Scientist: What is the target?

Colleague: It is 3-hydroxyacyl-[acyl-carrier-protein] dehydratase from Pectinatus, an enzyme of fatty acid synthesis, though this sequence may be just one domain. The site lies mostly on its strands, with some adjoining loops.

Scientist: Here is the target sequence: MKAIENFLPQRAPFLFVDEILHADNTKIIGQKYYGSDFKFYDILNNKKIIPSTILIESLMQCGGAGCKILQLTTDKRLAAAAIDAVKIHQIVSIPNTIKMTINNLRIRDKTIYQEGYAWLNDELILSAKWHCIAIKNL

And here is the starting binder, a nanobody: QVQLQESGGGLVQPGGSLRLSCAASGFTFSRHPMRWYRQAPGEEREFVAFINSDGDTTNYADSVKGRFTISRDNGKNTLYLQMNSLKPEDTAVYFCVAMLGAYYDSWGQGTQVTVSS

Colleague: Numbering runs sequentially along each chain, without an antibody scheme. Every structure and verdict here comes from computation, with no affinity measured. Each variant is compared with the template, the best design so far, which at the outset has no reliable binding pose.

Scientist: What happens with Gly101Ser and Asp105Gln together, in the binder's CDR3?

Colleague: The pair is disfavored by the calculation. It adds a small polar side chain and removes a negative charge, but the pose stays uncertain, so contacts offer no explanation and neither replacement can be blamed alone.

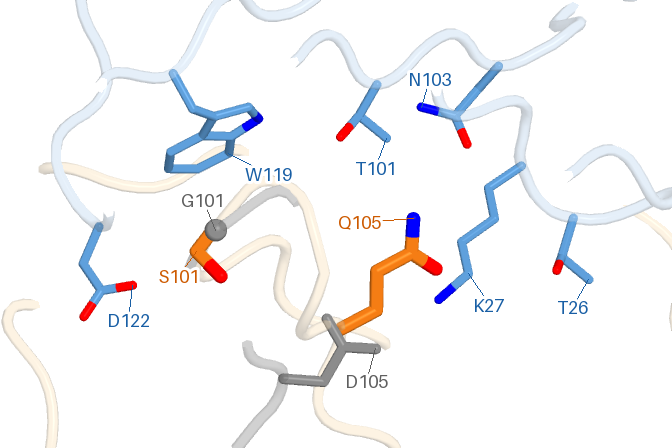
Gly101Ser and Asp105Gln, with old side chains in gray, new ones in orange and target residues, including Lys27, Trp119 and Asp122, in blue. In every panel, a dashed line is a polar contact in that particular model; the text counts only contacts that most of the models share.

Scientist: And Gly101Leu by itself?

Colleague: It is inferior by the score. Leucine adds bulk and restricts the backbone more than glycine, which might matter, but there is still no trustworthy pose to inspect.

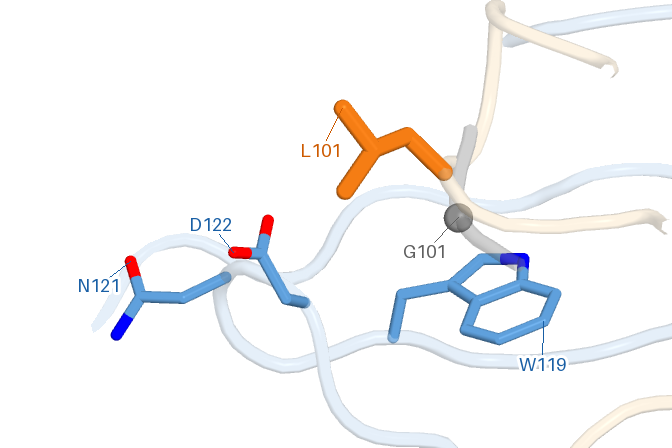
Gly101Leu with the target's Trp119, Asn121 and Asp122.

Scientist: What about Arg31Gly, in CDR1?

Colleague: The score is essentially level. Removing the long, positive side chain leaves the pose unresolved, and the starting design remains the template.

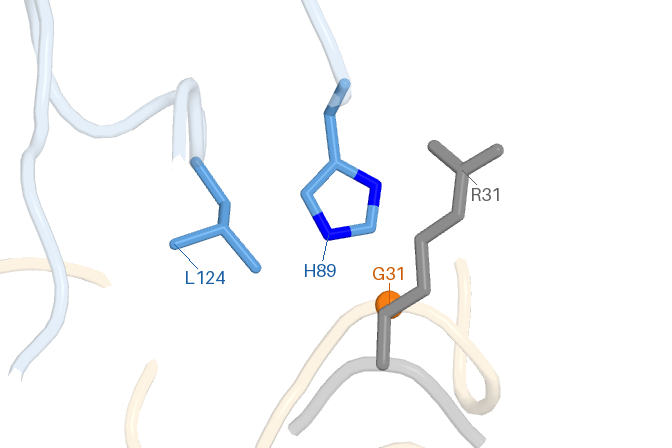
Arg31Gly with the target's His89 and Leu124.

Scientist: Suppose His32Tyr in CDR1 is combined with Phe50Leu in CDR2.

Colleague: That is a predicted gain, and both enter the template. A credible pose now appears, with the binder's Tyr32 against the target's Trp119 and Leu124, and its Leu50 against the target's Asn103. An aromatic ring suits those hydrophobic neighbors, though the credit can't be divided between the replacements.

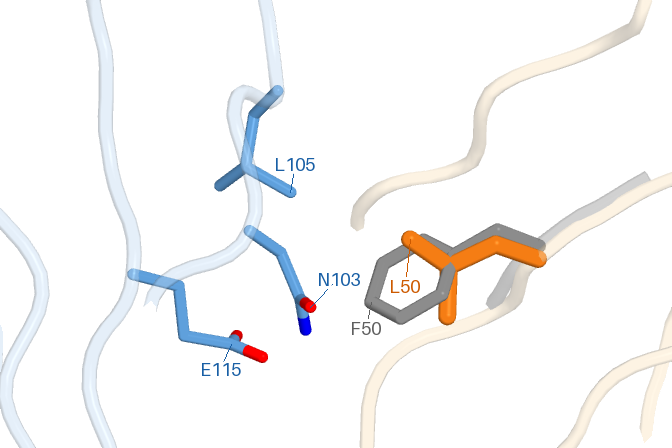
Phe50Leu with the target's Asn103, Leu105 and Glu115.

Scientist: How does Met99Asp, in CDR3, fare?

Colleague: It is predicted to diminish binding sharply. The methionine rests on the target's Tyr117, and with aspartate the pose is no longer dependable. A short, charged side chain is probably costly to bury beside that ring.

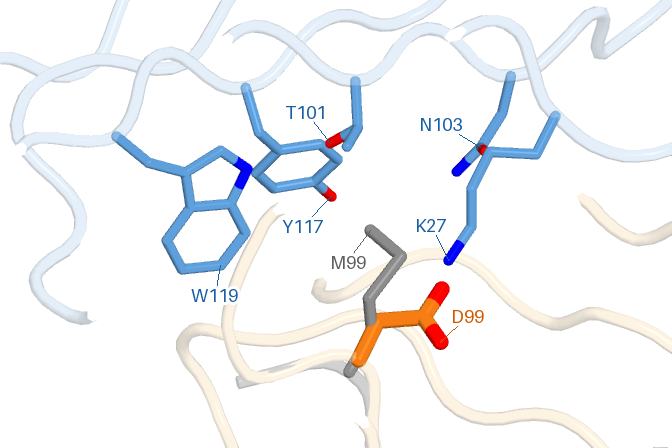
Met99Asp with the target's Thr101, Tyr117 and Trp119.

Scientist: And Leu100Gly, next door?

Colleague: That is a large predicted loss. The leucine only grazes the target's Trp119 and Asp122, yet the pose becomes uncertain without it. Such light contact hardly explains the drop, so perhaps glycine makes CDR3 too flexible.

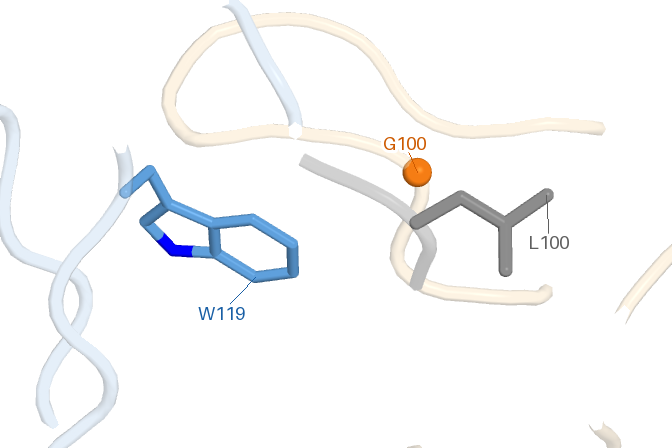
Leu100Gly with the target's Trp119.

Scientist: What does Met99Gln do?

Colleague: It is strongly favored by the calculation and joins the template. In place of methionine's contact with the target's Tyr117, glutamine hydrogen-bonds to Thr101 and lies against Trp119. It has similar reach and adds a polar tip without aspartate's charge, which plausibly suits this mix of hydroxyl and aromatic neighbors.

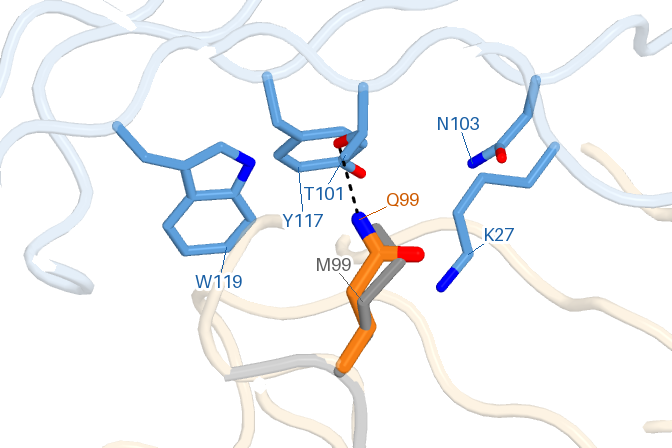
Met99Gln with the target's Thr101, Tyr117 and Trp119.

Scientist: What about Asp54Trp, in CDR2?

Colleague: It is predicted to boost binding, so it carries forward. Aspartate's salt bridge with the target's Lys87 gives way to a broad ring lying across Ala85, Lys87, Ser127, Ala128 and Lys129. Lysines have hydrocarbon stems, so they can offer packing surface as well as charge.

Nearby, the binder's Asn52 gains a hydrogen bond and packing with the target's Glu115, and its Ser53 settles against Tyr117. Meanwhile the binder's Arg35 and Asn59 lose hydrogen bonds to the target backbone at Thr26 and Asn104, respectively, and its Asp105 loses a salt bridge with Lys27. The new contacts apparently outweigh those losses.

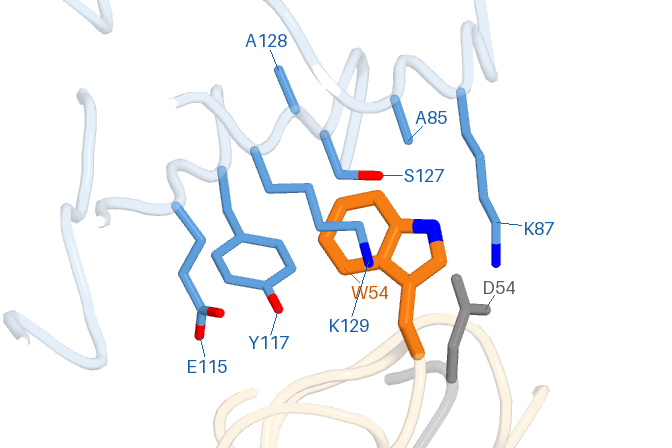
Asp54Trp with the target's Ala85, Lys87, Ser127, Ala128 and Lys129.

Scientist: How about Pro33Ile, in CDR1?

Colleague: The variant is inferior by the score. Isoleucine keeps proline's contact with the target's Tyr117 and also reaches Asn103, but the binder's Ser53 no longer packs against Tyr117. Proline's compact, rigid ring may let the neighboring loops sit better.

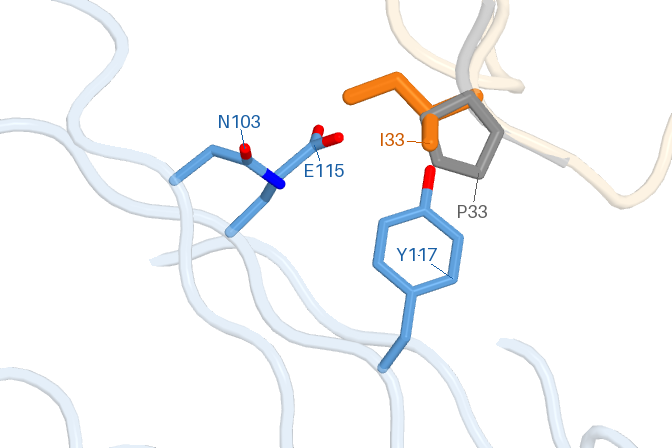
Pro33Ile with the target's Asn103, Glu115 and Tyr117.

Scientist: And Thr57Gly, in CDR2?

Colleague: It is superior by the score and is kept in the template. Threonine leans on the target's Arg106, whereas glycine just brushes Leu105. However, the binder's Arg35 and Asn59 recover their hydrogen bonds to the target backbone, and its Asp105 pairs with Lys27 again. Dropping the side chain seems to let the binder keep these alongside the tryptophan's packing.

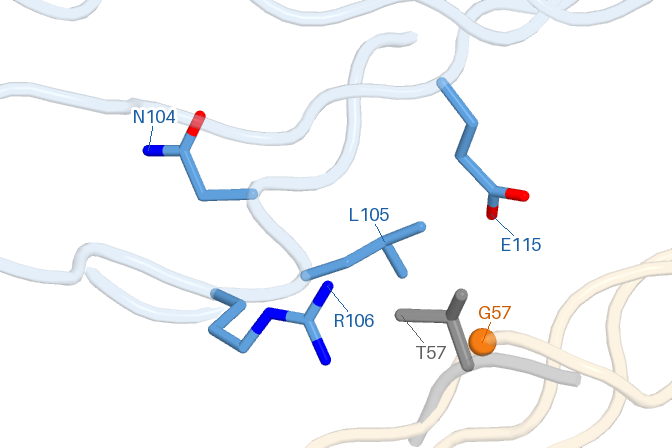
Thr57Gly with the target's Asn104, Leu105 and Arg106.

Scientist: What comes of Asp56Leu, in the same loop?

Colleague: It is a predicted loss. The aspartate forms a salt bridge with the target's Lys129, while leucine finds no lasting partner. Unlike position 54, this spot appears to need the charge, with no packing gained to compensate.

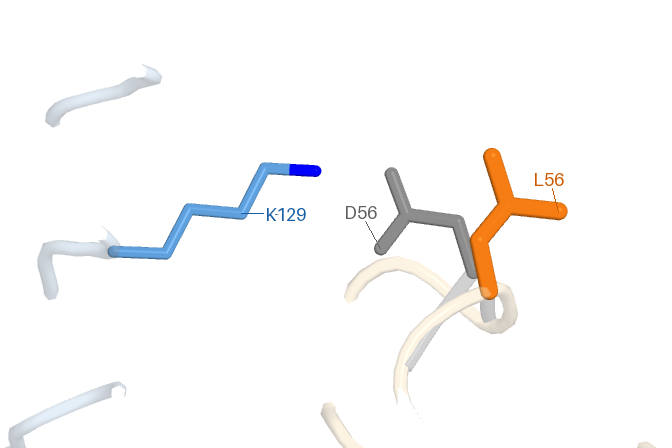
Asp56Leu with the target's Lys129.

Scientist: What about Tyr103Gln, in CDR3?

Colleague: The calculation has no real preference, so tyrosine stays. Its ring covers the target's Leu21, Ile29 and Lys99. Glutamine keeps the Ile29 contact and hydrogen-bonds to Lys99, which may offset the lost packing.

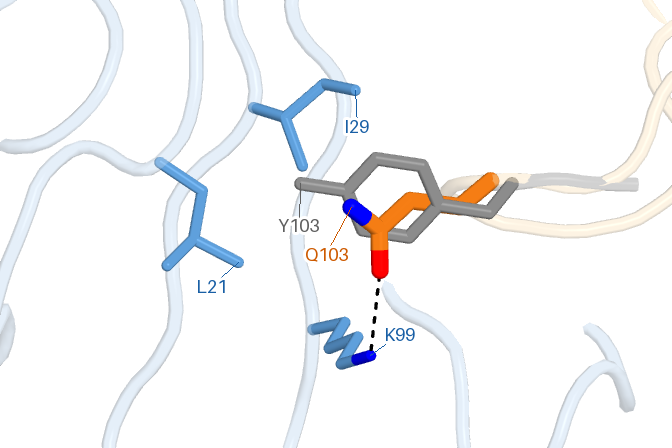
Tyr103Gln with the target's Leu21, Ile29 and Lys99.

Scientist: Take Arg35Ser in CDR1 together with Gln99Val in CDR3.

Colleague: The combination is predicted to diminish binding. Although it sits near the target's like-charged Lys27, the arginine hydrogen-bonds to Asn103 and the Thr26 backbone, while serine holds no stable contact. Valine gives up glutamine's hydrogen bond to the target's Thr101 and only skims Trp119. The links from the binder's Asn59 to Asn104 and from its Asp105 to Lys27 also vanish. Both new side chains look too short, but their effects can't be separated.

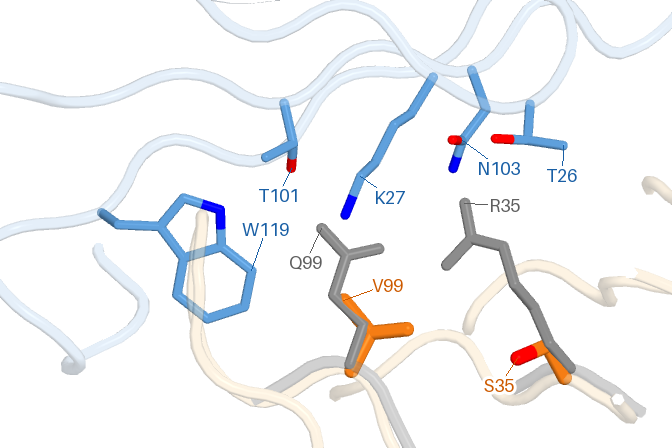
Arg35Ser and Gln99Val with the target's Thr26, Lys27, Thr101, Asn103 and Trp119.

Scientist: How does Gly101Phe, in CDR3, compare with the template?

Colleague: It is heavily disfavored by the calculation. Glycine makes only glancing contact with the target's Trp119 and Asp122. Phenylalanine presses against Asp122, a poor partner for a nonpolar ring, and the binder's Tyr104 loses its own contact there. Every variant with a side chain at 101 fares worse, suggesting that the loop needs glycine's small size or backbone freedom.

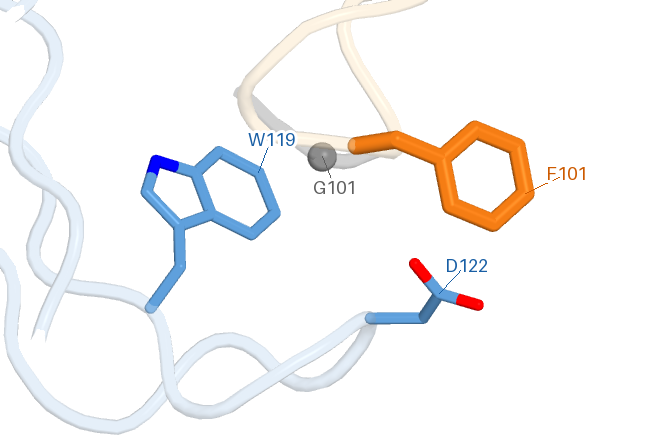
Gly101Phe with the target's Trp119 and Asp122.

Scientist: And its neighbor, Ala102Pro?

Colleague: Predicted binding is about unchanged, and the template keeps alanine. Both residues sit against the target's Lys99, and proline also touches Trp119. The loop seems to tolerate the ring without profiting from it.

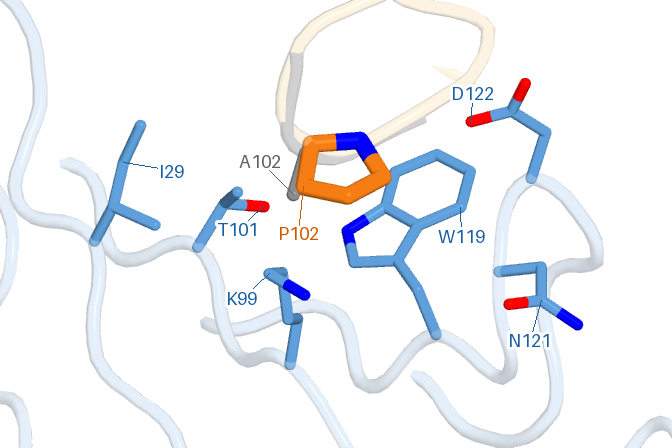
Ala102Pro with the target's Ile29, Lys99 and Trp119.

Scientist: What does Asn59His do in CDR2?

Colleague: It is a tie by the score, so asparagine stays. Asparagine hydrogen-bonds to the target backbone at Asn104, and histidine does so at Asn25 instead. That looks like an even exchange.

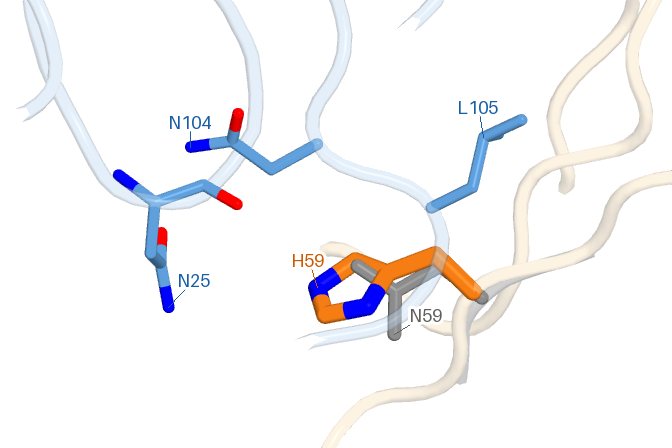
Asn59His with the target's Asn25, Asn104 and Leu105.

Scientist: Which design is best overall?

Colleague: The one carrying His32Tyr, Phe50Leu, Asp54Trp, Thr57Gly and Met99Gln. It is far superior to the start by the score, and its interface is predicted with confidence.

Its sequence is: QVQLQESGGGLVQPGGSLRLSCAASGFTFSRYPMRWYRQAPGEEREFVALINSWGDGTNYADSVKGRFTISRDNGKNTLYLQMNSLKPEDTAVYFCVAQLGAYYDSWGQGTQVTVSS

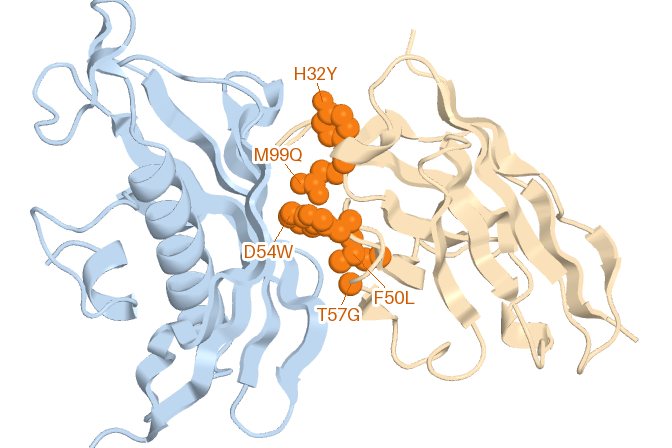
The final complex, with the target in pale blue, the binder in pale orange and side chains that differ from the start as orange spheres.

Scientist: So what does this target want from a binder?

Colleague: The predictions favor close coverage of its strands, with well-placed polar partners. At binder position 99 they favor a long, neutral, polar side chain that reaches the target's Thr101 and Trp119. At 54 they favor a broad aromatic across the patch between Lys87 and Lys129, with an acid at 56 to pair with Lys129. Tyr32 and Leu50, favored as a pair, cover the target's Trp119, Leu124 and Asn103, while the binder's Pro33 and Ser53 meet Tyr117.

The binder's Arg35, Asn52, Asn59 and Asp105 supply further polar links, and glycine at 57 appears to help several of them form. Positions 59, 102 and 103 tolerate the alternatives tried. The calculations argue against aspartate at 99, shortening 35 and 99 together, glycine at 100, bulk at 101, isoleucine at 33 and a hydrophobic replacement for the acid at 56.